Nanobody variants against succinate dehydrogenase assembly factor 2

The target is succinate dehydrogenase assembly factor 2 from Rhodospirillales, possibly a single domain of the protein: MTGDQISADEAGLRRRLLFQSKHRGVKELDLILGRFAEAHLSQFHMAALQQFAVLLGEPDPDIYDWLVGRVPLPARLQNPVTGLLLDFTNREKTAL

The starting binder is a nanobody, numbered sequentially along its chain like the target: EVQLVESGGGLVQAGGSLRLSCVASGIILDMDFMAWYRQPPGNERDWVATILNDDIGYADSVKGRFTVSRDNAKNTLYLQMNSLEPEDTATYYCWDVGKQIWGQGTLVTVSS

Folding the sequences together gives this model.
């Protein structure tokens, strides 16, 4: 895969994940995930995009419980992206 | 050619502290999106901590004990490790998340 194809694949995945982040259909998730994606997704390359995609593929009730701290994030999901997301979420809640 | 070089590992007693350094060399001068991983003997690499610009995240197992920081003037990423436990024994790697480059690793051994 050439460098141009890798960049195109990343750009496509980034656009899809941005859309998915903003269109969960749950008000709190749309706000938190959407703002996180807008703040950071442009700096994510394939590995980070894939980590975010795995999180976004989890059920919305589970994602919500992890972000509000009701349930600990499973070890399998602890990675650079989710670490940043939990930190982001805590700062957004505090700023309210 | 870009290289990441970790240092500061060693043998330390439980409860002790170590400060790891990761120095970037070559033509790459920014360390905006960096992470620390560790590989316990006989195990897979586990995420430890991440810094993206001013945003920082930690794995649950190290939260409150480890602190990541960066000195852009020195192209250096740091990991301050306090209250070390035998379970922290591992080879520690820095990882440039944006450029997808690993360092060579530095061994930390925590003895009881």

Every structure and every change in binding described here comes from computation, not from measurement.

What happens when p.Gly98Val adds a side chain to the binder's CDR3 loop? Predicted binding is weaker. Gly98 only grazes His45, which lies in a loop of the target, whereas valine rests against it. The added contact does not explain the loss, though a rigid, branched residue may fit this stretch of backbone less easily than glycine. The starting design remains the reference, the best design so far, on which each new variant is built and against which it is judged.

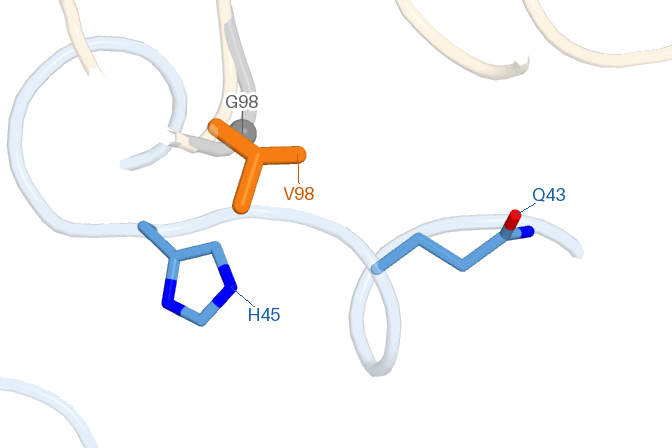
The site of p.Gly98Val near target Gln43 and His45, with the old side chain in gray, the new one in orange and the target's residues in blue. These views use one predicted model apiece and draw its polar contacts as dashes; the text follows the consensus of the predictions, so the two can differ.

How does p.Leu52Val, in CDR2, affect the complex? The result is a large predicted loss. The binder's Leu52 lies against target His40, Gln43 and Leu84, and with valine there the nanobody can no longer be placed on the target with confidence. Valine is just as nonpolar but is one carbon shorter and branches closer to the backbone, so reach and shape probably matter here.

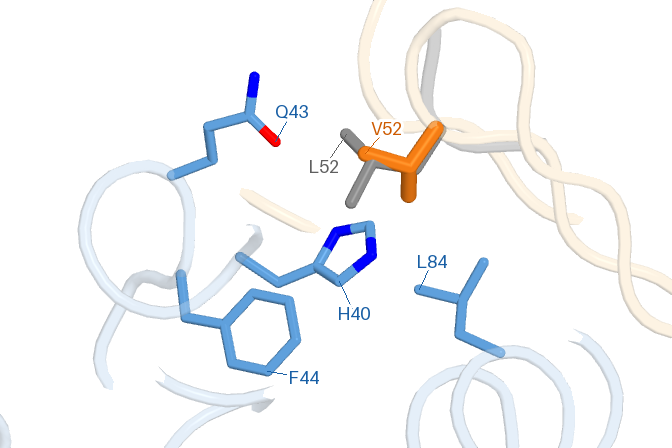
The replacement p.Leu52Val, shown with target His40, Gln43, Phe44 and Leu84.

What does p.Val97Met do in CDR3? It brings a predicted gain. The binder's Val97 makes only a glancing contact with target Ala48, while methionine settles against target Pro80. A long, flexible, nonpolar side chain can adapt to the face of a proline ring, which may account for the gain in this setting. The variant with Met97 becomes the reference.

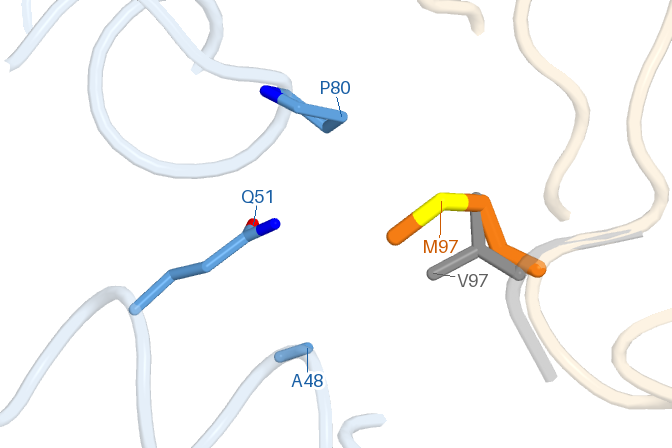
Position 97 in p.Val97Met, alongside target Ala48, Gln51 and Pro80.

What follows from p.Asn53Leu in CDR2? Predicted binding is greatly reduced. The binder's Asn53 forms a hydrogen bond with target Gln43, a natural pairing because each amide can both donate and accept such bonds. Leucine is similar in size but has no polar group, and it hardly reaches Gln43. The missing hydrogen bond is the likely cause, and the reference keeps Asn53.

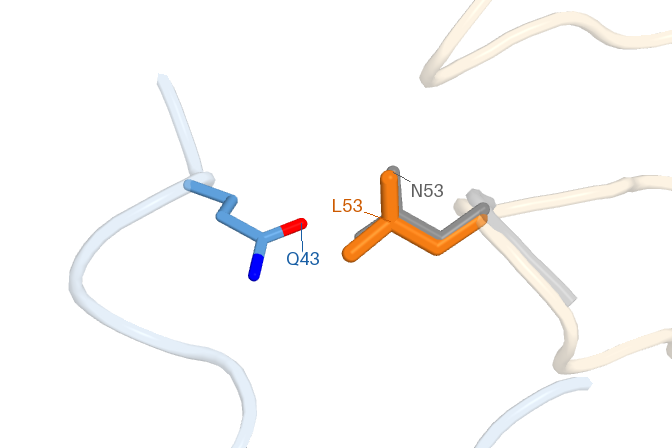
A close view of p.Asn53Leu and target Gln43.

How does the binder respond to p.Gly57Lys, also in CDR2? Predicted binding is much weaker. Gly57 sits just within reach of Gly83 and Leu84 on a target helix, and the lysine variant has no reliable modelled position. Target Asp87 is nearby and might seem a partner for a positive charge, but a plausible reading is that the long side chain finds no room where the binder's backbone passes so close to the helix.

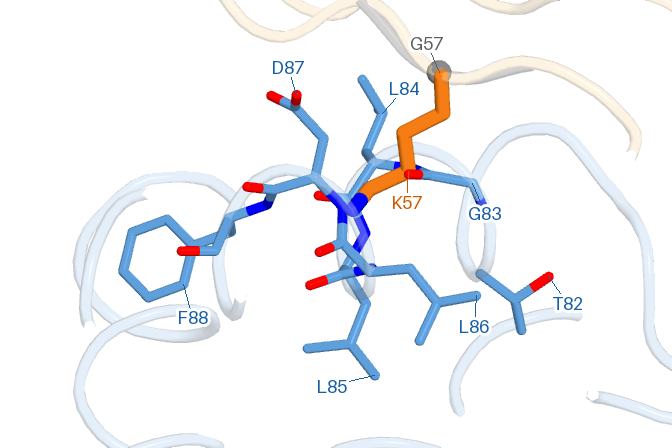
The p.Gly57Lys variant laid onto the earlier design's pose, with the target stretch from Thr82 to Phe88.

What is the effect of p.Leu52Asn? There is a large predicted loss. Asparagine makes a hydrogen bond to target Gln43 and still meets Leu84, but it gives up the contact that leucine has with His40. The new bond evidently does not make up for the nonpolar surface removed. Together with the valine variant, this suggests that the binder's position 52 needs both the length and the hydrophobic character of leucine.

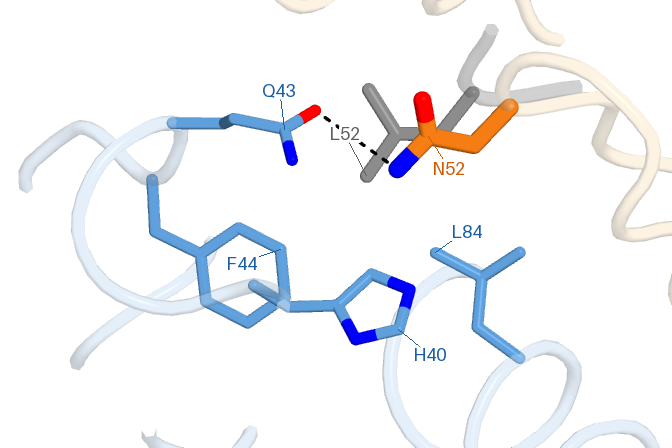
Target His40, Gln43, Phe44 and Leu84 around the replacement p.Leu52Asn.

Where does p.Asp55Thr, in CDR2, leave the design? Predicted binding is reduced. The binder's Asp55 touches and hydrogen-bonds to target His40 and forms a salt bridge with Arg91, although it also lies near the like charge of target Asp87. Threonine removes that repulsion and leans on Leu84 and Asp87, and elsewhere the binder's Gly98 gains a backbone hydrogen bond to target His45. The links to His40 and Arg91 are gone, however, and they appear to be worth more than these gains. Asp55 stays.

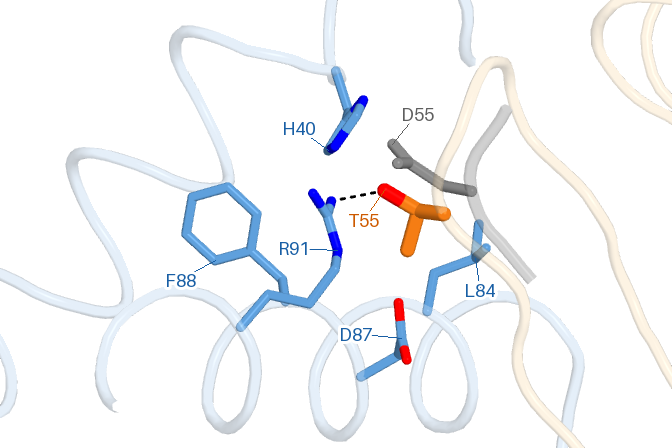
The replacement p.Asp55Thr among target His40, Leu84, Asp87, Phe88 and Arg91.

What about p.Gly57Leu? Predicted binding is far weaker. The light contact of glycine with target Gly83 and Leu84 gives way to a complex that cannot be modelled with any certainty. Leucine would be a good chemical match for Leu84, yet it fares as poorly as lysine, which points to bulk as the shared problem.

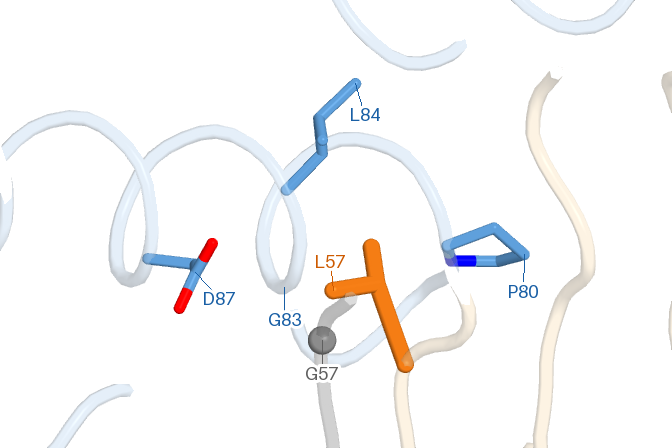
Position 57 in p.Gly57Leu, shown with target Pro80, Gly83, Leu84 and Asp87.

What comes of combining p.Gly57Ala/p.Gly98Ser/p.Gln100Glu? Predicted binding is improved. The binder's Ala57 nestles against target Gly83 and Leu84, which glycine only skimmed, so a single methyl group seems to fit the gap. Ser98 brushes target Gln43 and His45, little more than glycine did. In CDR3, Gln100 scarcely met target Ala47, but Glu100 lies against it and hydrogen-bonds to the backbone of Met46 and Ala47. A carboxylate is well suited to accepting bonds from exposed backbone NH groups, such as those at the start of a helix.

Elsewhere, the binder's Met97 gains a contact with target Ala48, while its framework residue Asp60 loses its hydrogen bonds and other contact with target Gln78. Because the three replacements arrive together, none can be credited alone. All three pass into the new reference.

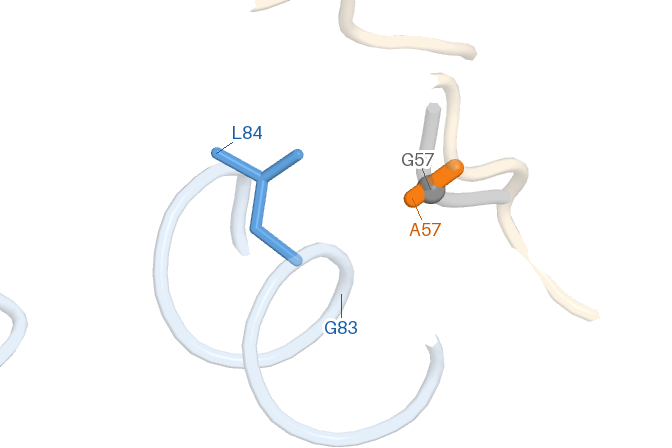
The p.Gly57Ala replacement beside target Gly83 and Leu84.

What does p.Ala35Tyr do in CDR1? It gives a large predicted loss. The binder's Ala35 lies at the edge of contact with target Pro80, and with tyrosine no dependable arrangement of the two proteins emerges. Pro80 is already surrounded by the binder's Tyr37, Trp47, Thr50 and Met97, so another aromatic ring probably overfills the space.

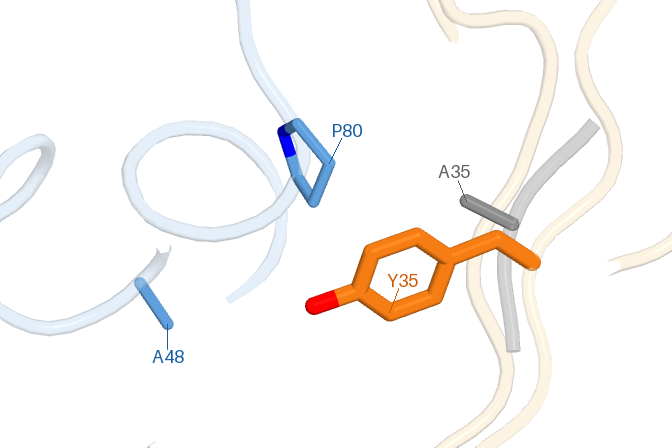
A close view of p.Ala35Tyr with target Ala48 and Pro80.

How does p.Asp32Ser/p.Leu52Thr/p.Ala57Tyr compare with the reference? Its predicted binding is much weaker. In the reference, Asp32 of CDR1 just grazes target Gln43, Leu52 lies against His40, Gln43 and Leu84, and Ala57 against Gly83 and Leu84. The variant's placement is too uncertain for new contacts to be described. A short, branched residue at 52 and a bulky one at 57 both resemble earlier predicted losses, so either could be responsible, and the effect of Ser32 cannot be separated from theirs.

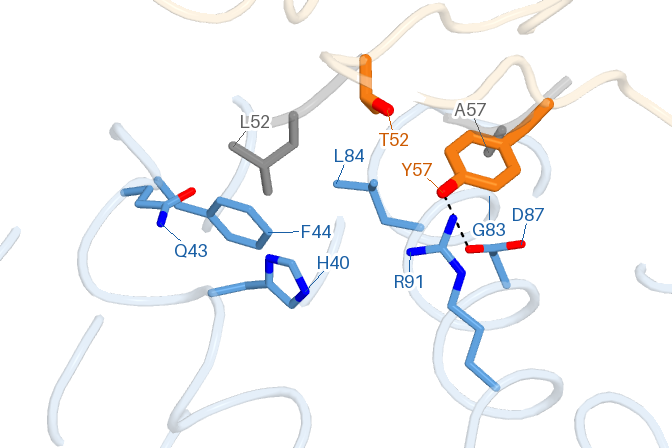
The replacements p.Leu52Thr and p.Ala57Tyr, with target residues including His40, Gln43, Gly83 and Leu84.

What difference does one hydroxyl group make in p.Phe33Tyr? Predicted binding is sharply reduced. The binder's Phe33, in CDR1, sits against a nonpolar patch formed by target Phe44, Ala48 and Leu84. Tyrosine loses those contacts and instead touches and hydrogen-bonds to Gln43. The binder's Asp60 regains its bonds to target Gln78, but Leu52 loses Gln43, Asp55 loses its hydrogen bond to His40, and Met97 loses Ala48. The hydroxyl seems to be unwelcome in the nonpolar patch, displacing the ring and disturbing its neighbours. Phe33 is kept.

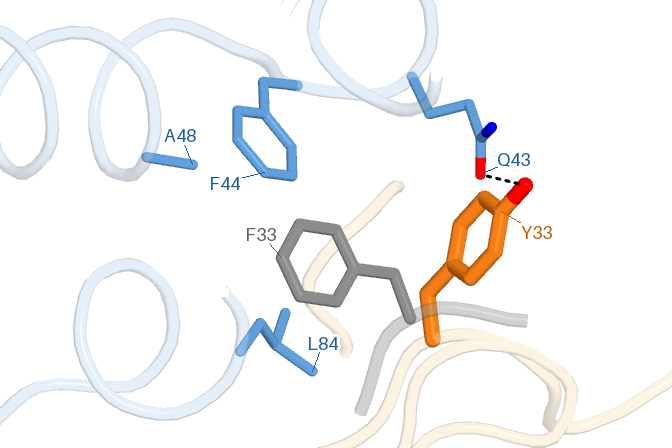
Position 33 in p.Phe33Tyr, alongside target Gln43, Phe44, Ala48 and Leu84.

What is the outcome of p.Leu52Pro/p.Met97Val/p.Ser98Asn? It is a large predicted loss. The reference has Leu52 against target His40, Gln43 and Leu84, Met97 against Ala48 and Pro80, and Ser98 loosely beside Gln43 and His45, whereas the variant yields no trustworthy model of the complex. Proline is a strong suspect, since it restricts the backbone and lacks the reach of leucine, but the three effects cannot be told apart. None of these replacements is carried forward from this variant.

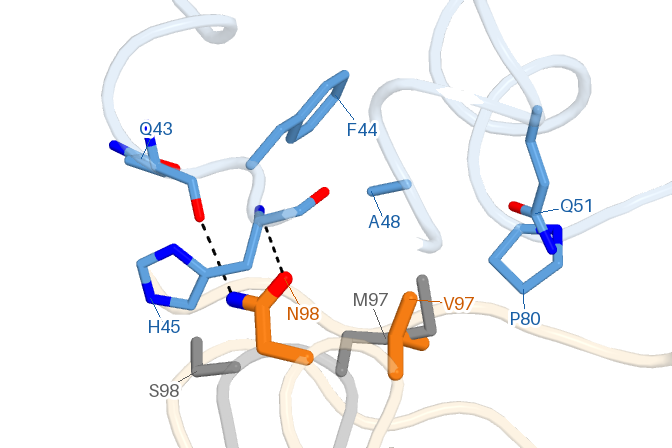
The replacements p.Met97Val and p.Ser98Asn, with target Gln43, Phe44, His45, Ala48, Gln51 and Pro80.

How does p.Ala57Glu fare? Predicted binding is far weaker. Alanine fits against target Gly83 and Leu84, but with glutamate the binder's position on the target becomes uncertain. A negative charge near target Asp87 may add to the difficulty. Still, positive, nonpolar and negative side chains have each brought a large predicted loss here, so size is the explanation that covers them all.

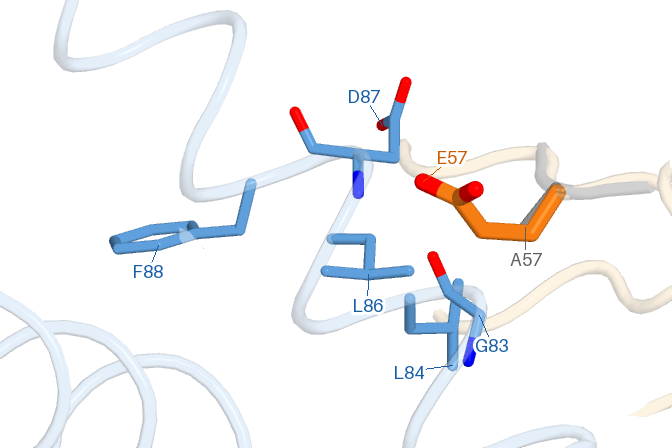
The p.Ala57Glu variant laid onto the earlier design's pose, with target Gly83, Leu84, Leu86, Asp87 and Phe88.

What results from p.Asp32His/p.Asp55Gln/p.Ala57Ser? Predicted binding is reduced. The binder's His32 has no lasting contact with the target, where aspartate lightly touched Gln43. Gln55 avoids the like charge of target Asp87, but trades the salt bridge with Arg91 for a hydrogen bond and loses the bond to His40. Ser57 stays against target Gly83 and hydrogen-bonds to its backbone and to Asp87, while giving up Leu84.

Elsewhere, the binder's Phe33 gains target Pro80 and Val81, Met97 gains Ala47, and Glu100 loses its bond to the backbone of Met46. Losing the salt bridge may be the main cost, as it may have been with threonine at 55, but no single replacement is isolated. The reference is unchanged.

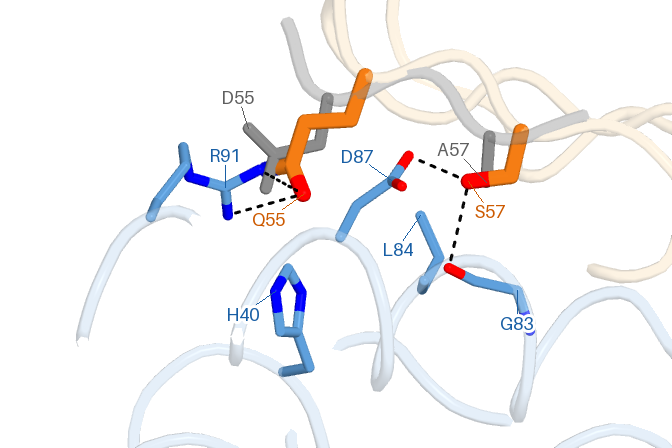
The replacements p.Asp55Gln and p.Ala57Ser among target His40, Gly83, Leu84, Asp87 and Arg91.

What does p.Met97Val do on its own, restoring the starting residue? Predicted binding is stronger. Methionine touches target Ala48 and Pro80, and valine keeps only Pro80, but the binder's Phe33 now reaches Pro80 and its Trp95 meets both Ala47 and Pro80. Leu52 loses target Gln43, and Asp55 loses its bond to His40 along with its unfavorable closeness to Asp87. The smaller side chain may let the aromatic rings close in around Pro80. Since methionine was favored before positions 57, 98 and 100 changed, the preference at 97 appears to depend on the rest of the binder. This variant becomes the reference.

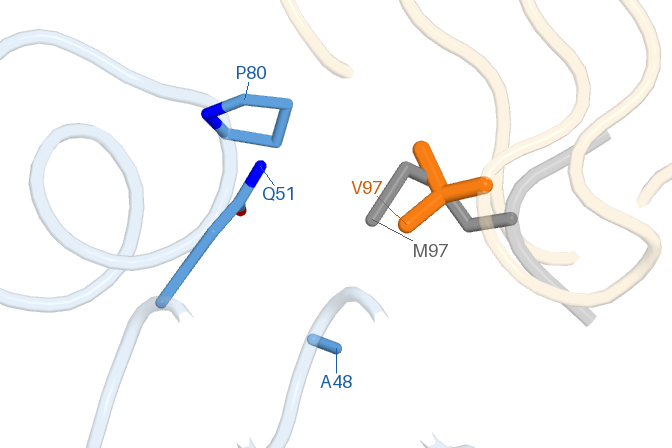
Position 97 in p.Met97Val, shown with target Ala48, Gln51 and Pro80.

The best design overall is this last variant, which differs from the start by p.Gly57Ala/p.Gly98Ser/p.Gln100Glu. Its interface is modelled with confidence, and its predicted binding is much stronger than that of the starting nanobody.

Its sequence is: EVQLVESGGGLVQAGGSLRLSCVASGIILDMDFMAWYRQPPGNERDWVATILNDDIAYADSVKGRFTVSRDNAKNTLYLQMNSLEPEDTATYYCWDVSKEIWGQGTLVTVSS

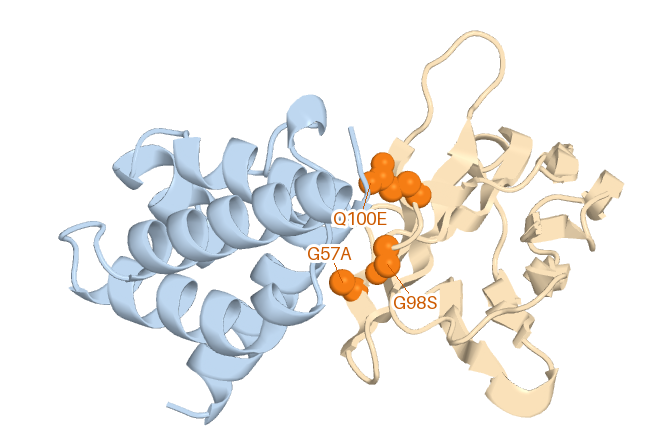
The whole final complex, with the target in pale blue, the binder in pale orange and the side chains that differ from the start as orange spheres.

Against this target, the predictions favor a close, mostly nonpolar fit around its Pro80, Gly83 and Leu84. The binder's Phe33, Tyr37, Trp47, Thr50, Trp95 and Val97 surround Pro80, although only 33 and 97 among these were varied. Position 33 is best served by phenylalanine, which also covers target Phe44, Ala48 and Leu84, and position 52 by leucine, which spans His40 and Leu84. Positions 35 and 57 call for small side chains such as alanine, and 97 for a nonpolar one whose best size depends on its surroundings.

Around that core, the predictions favor a few well-matched polar groups on the binder: Asn53 for target Gln43, a negative charge at 55 for Arg91 and, as part of a combined change with Ala57 and Ser98, Glu100 for the backbone at Ala47. They argue against bulk at 35 or 57, valine at 98, shorter or polar residues at 52, a hydroxyl on the ring at 33, and giving up the hydrogen bond at 53 or the salt bridge at 55. A new hydrogen bond is not enough when it costs a good nonpolar fit.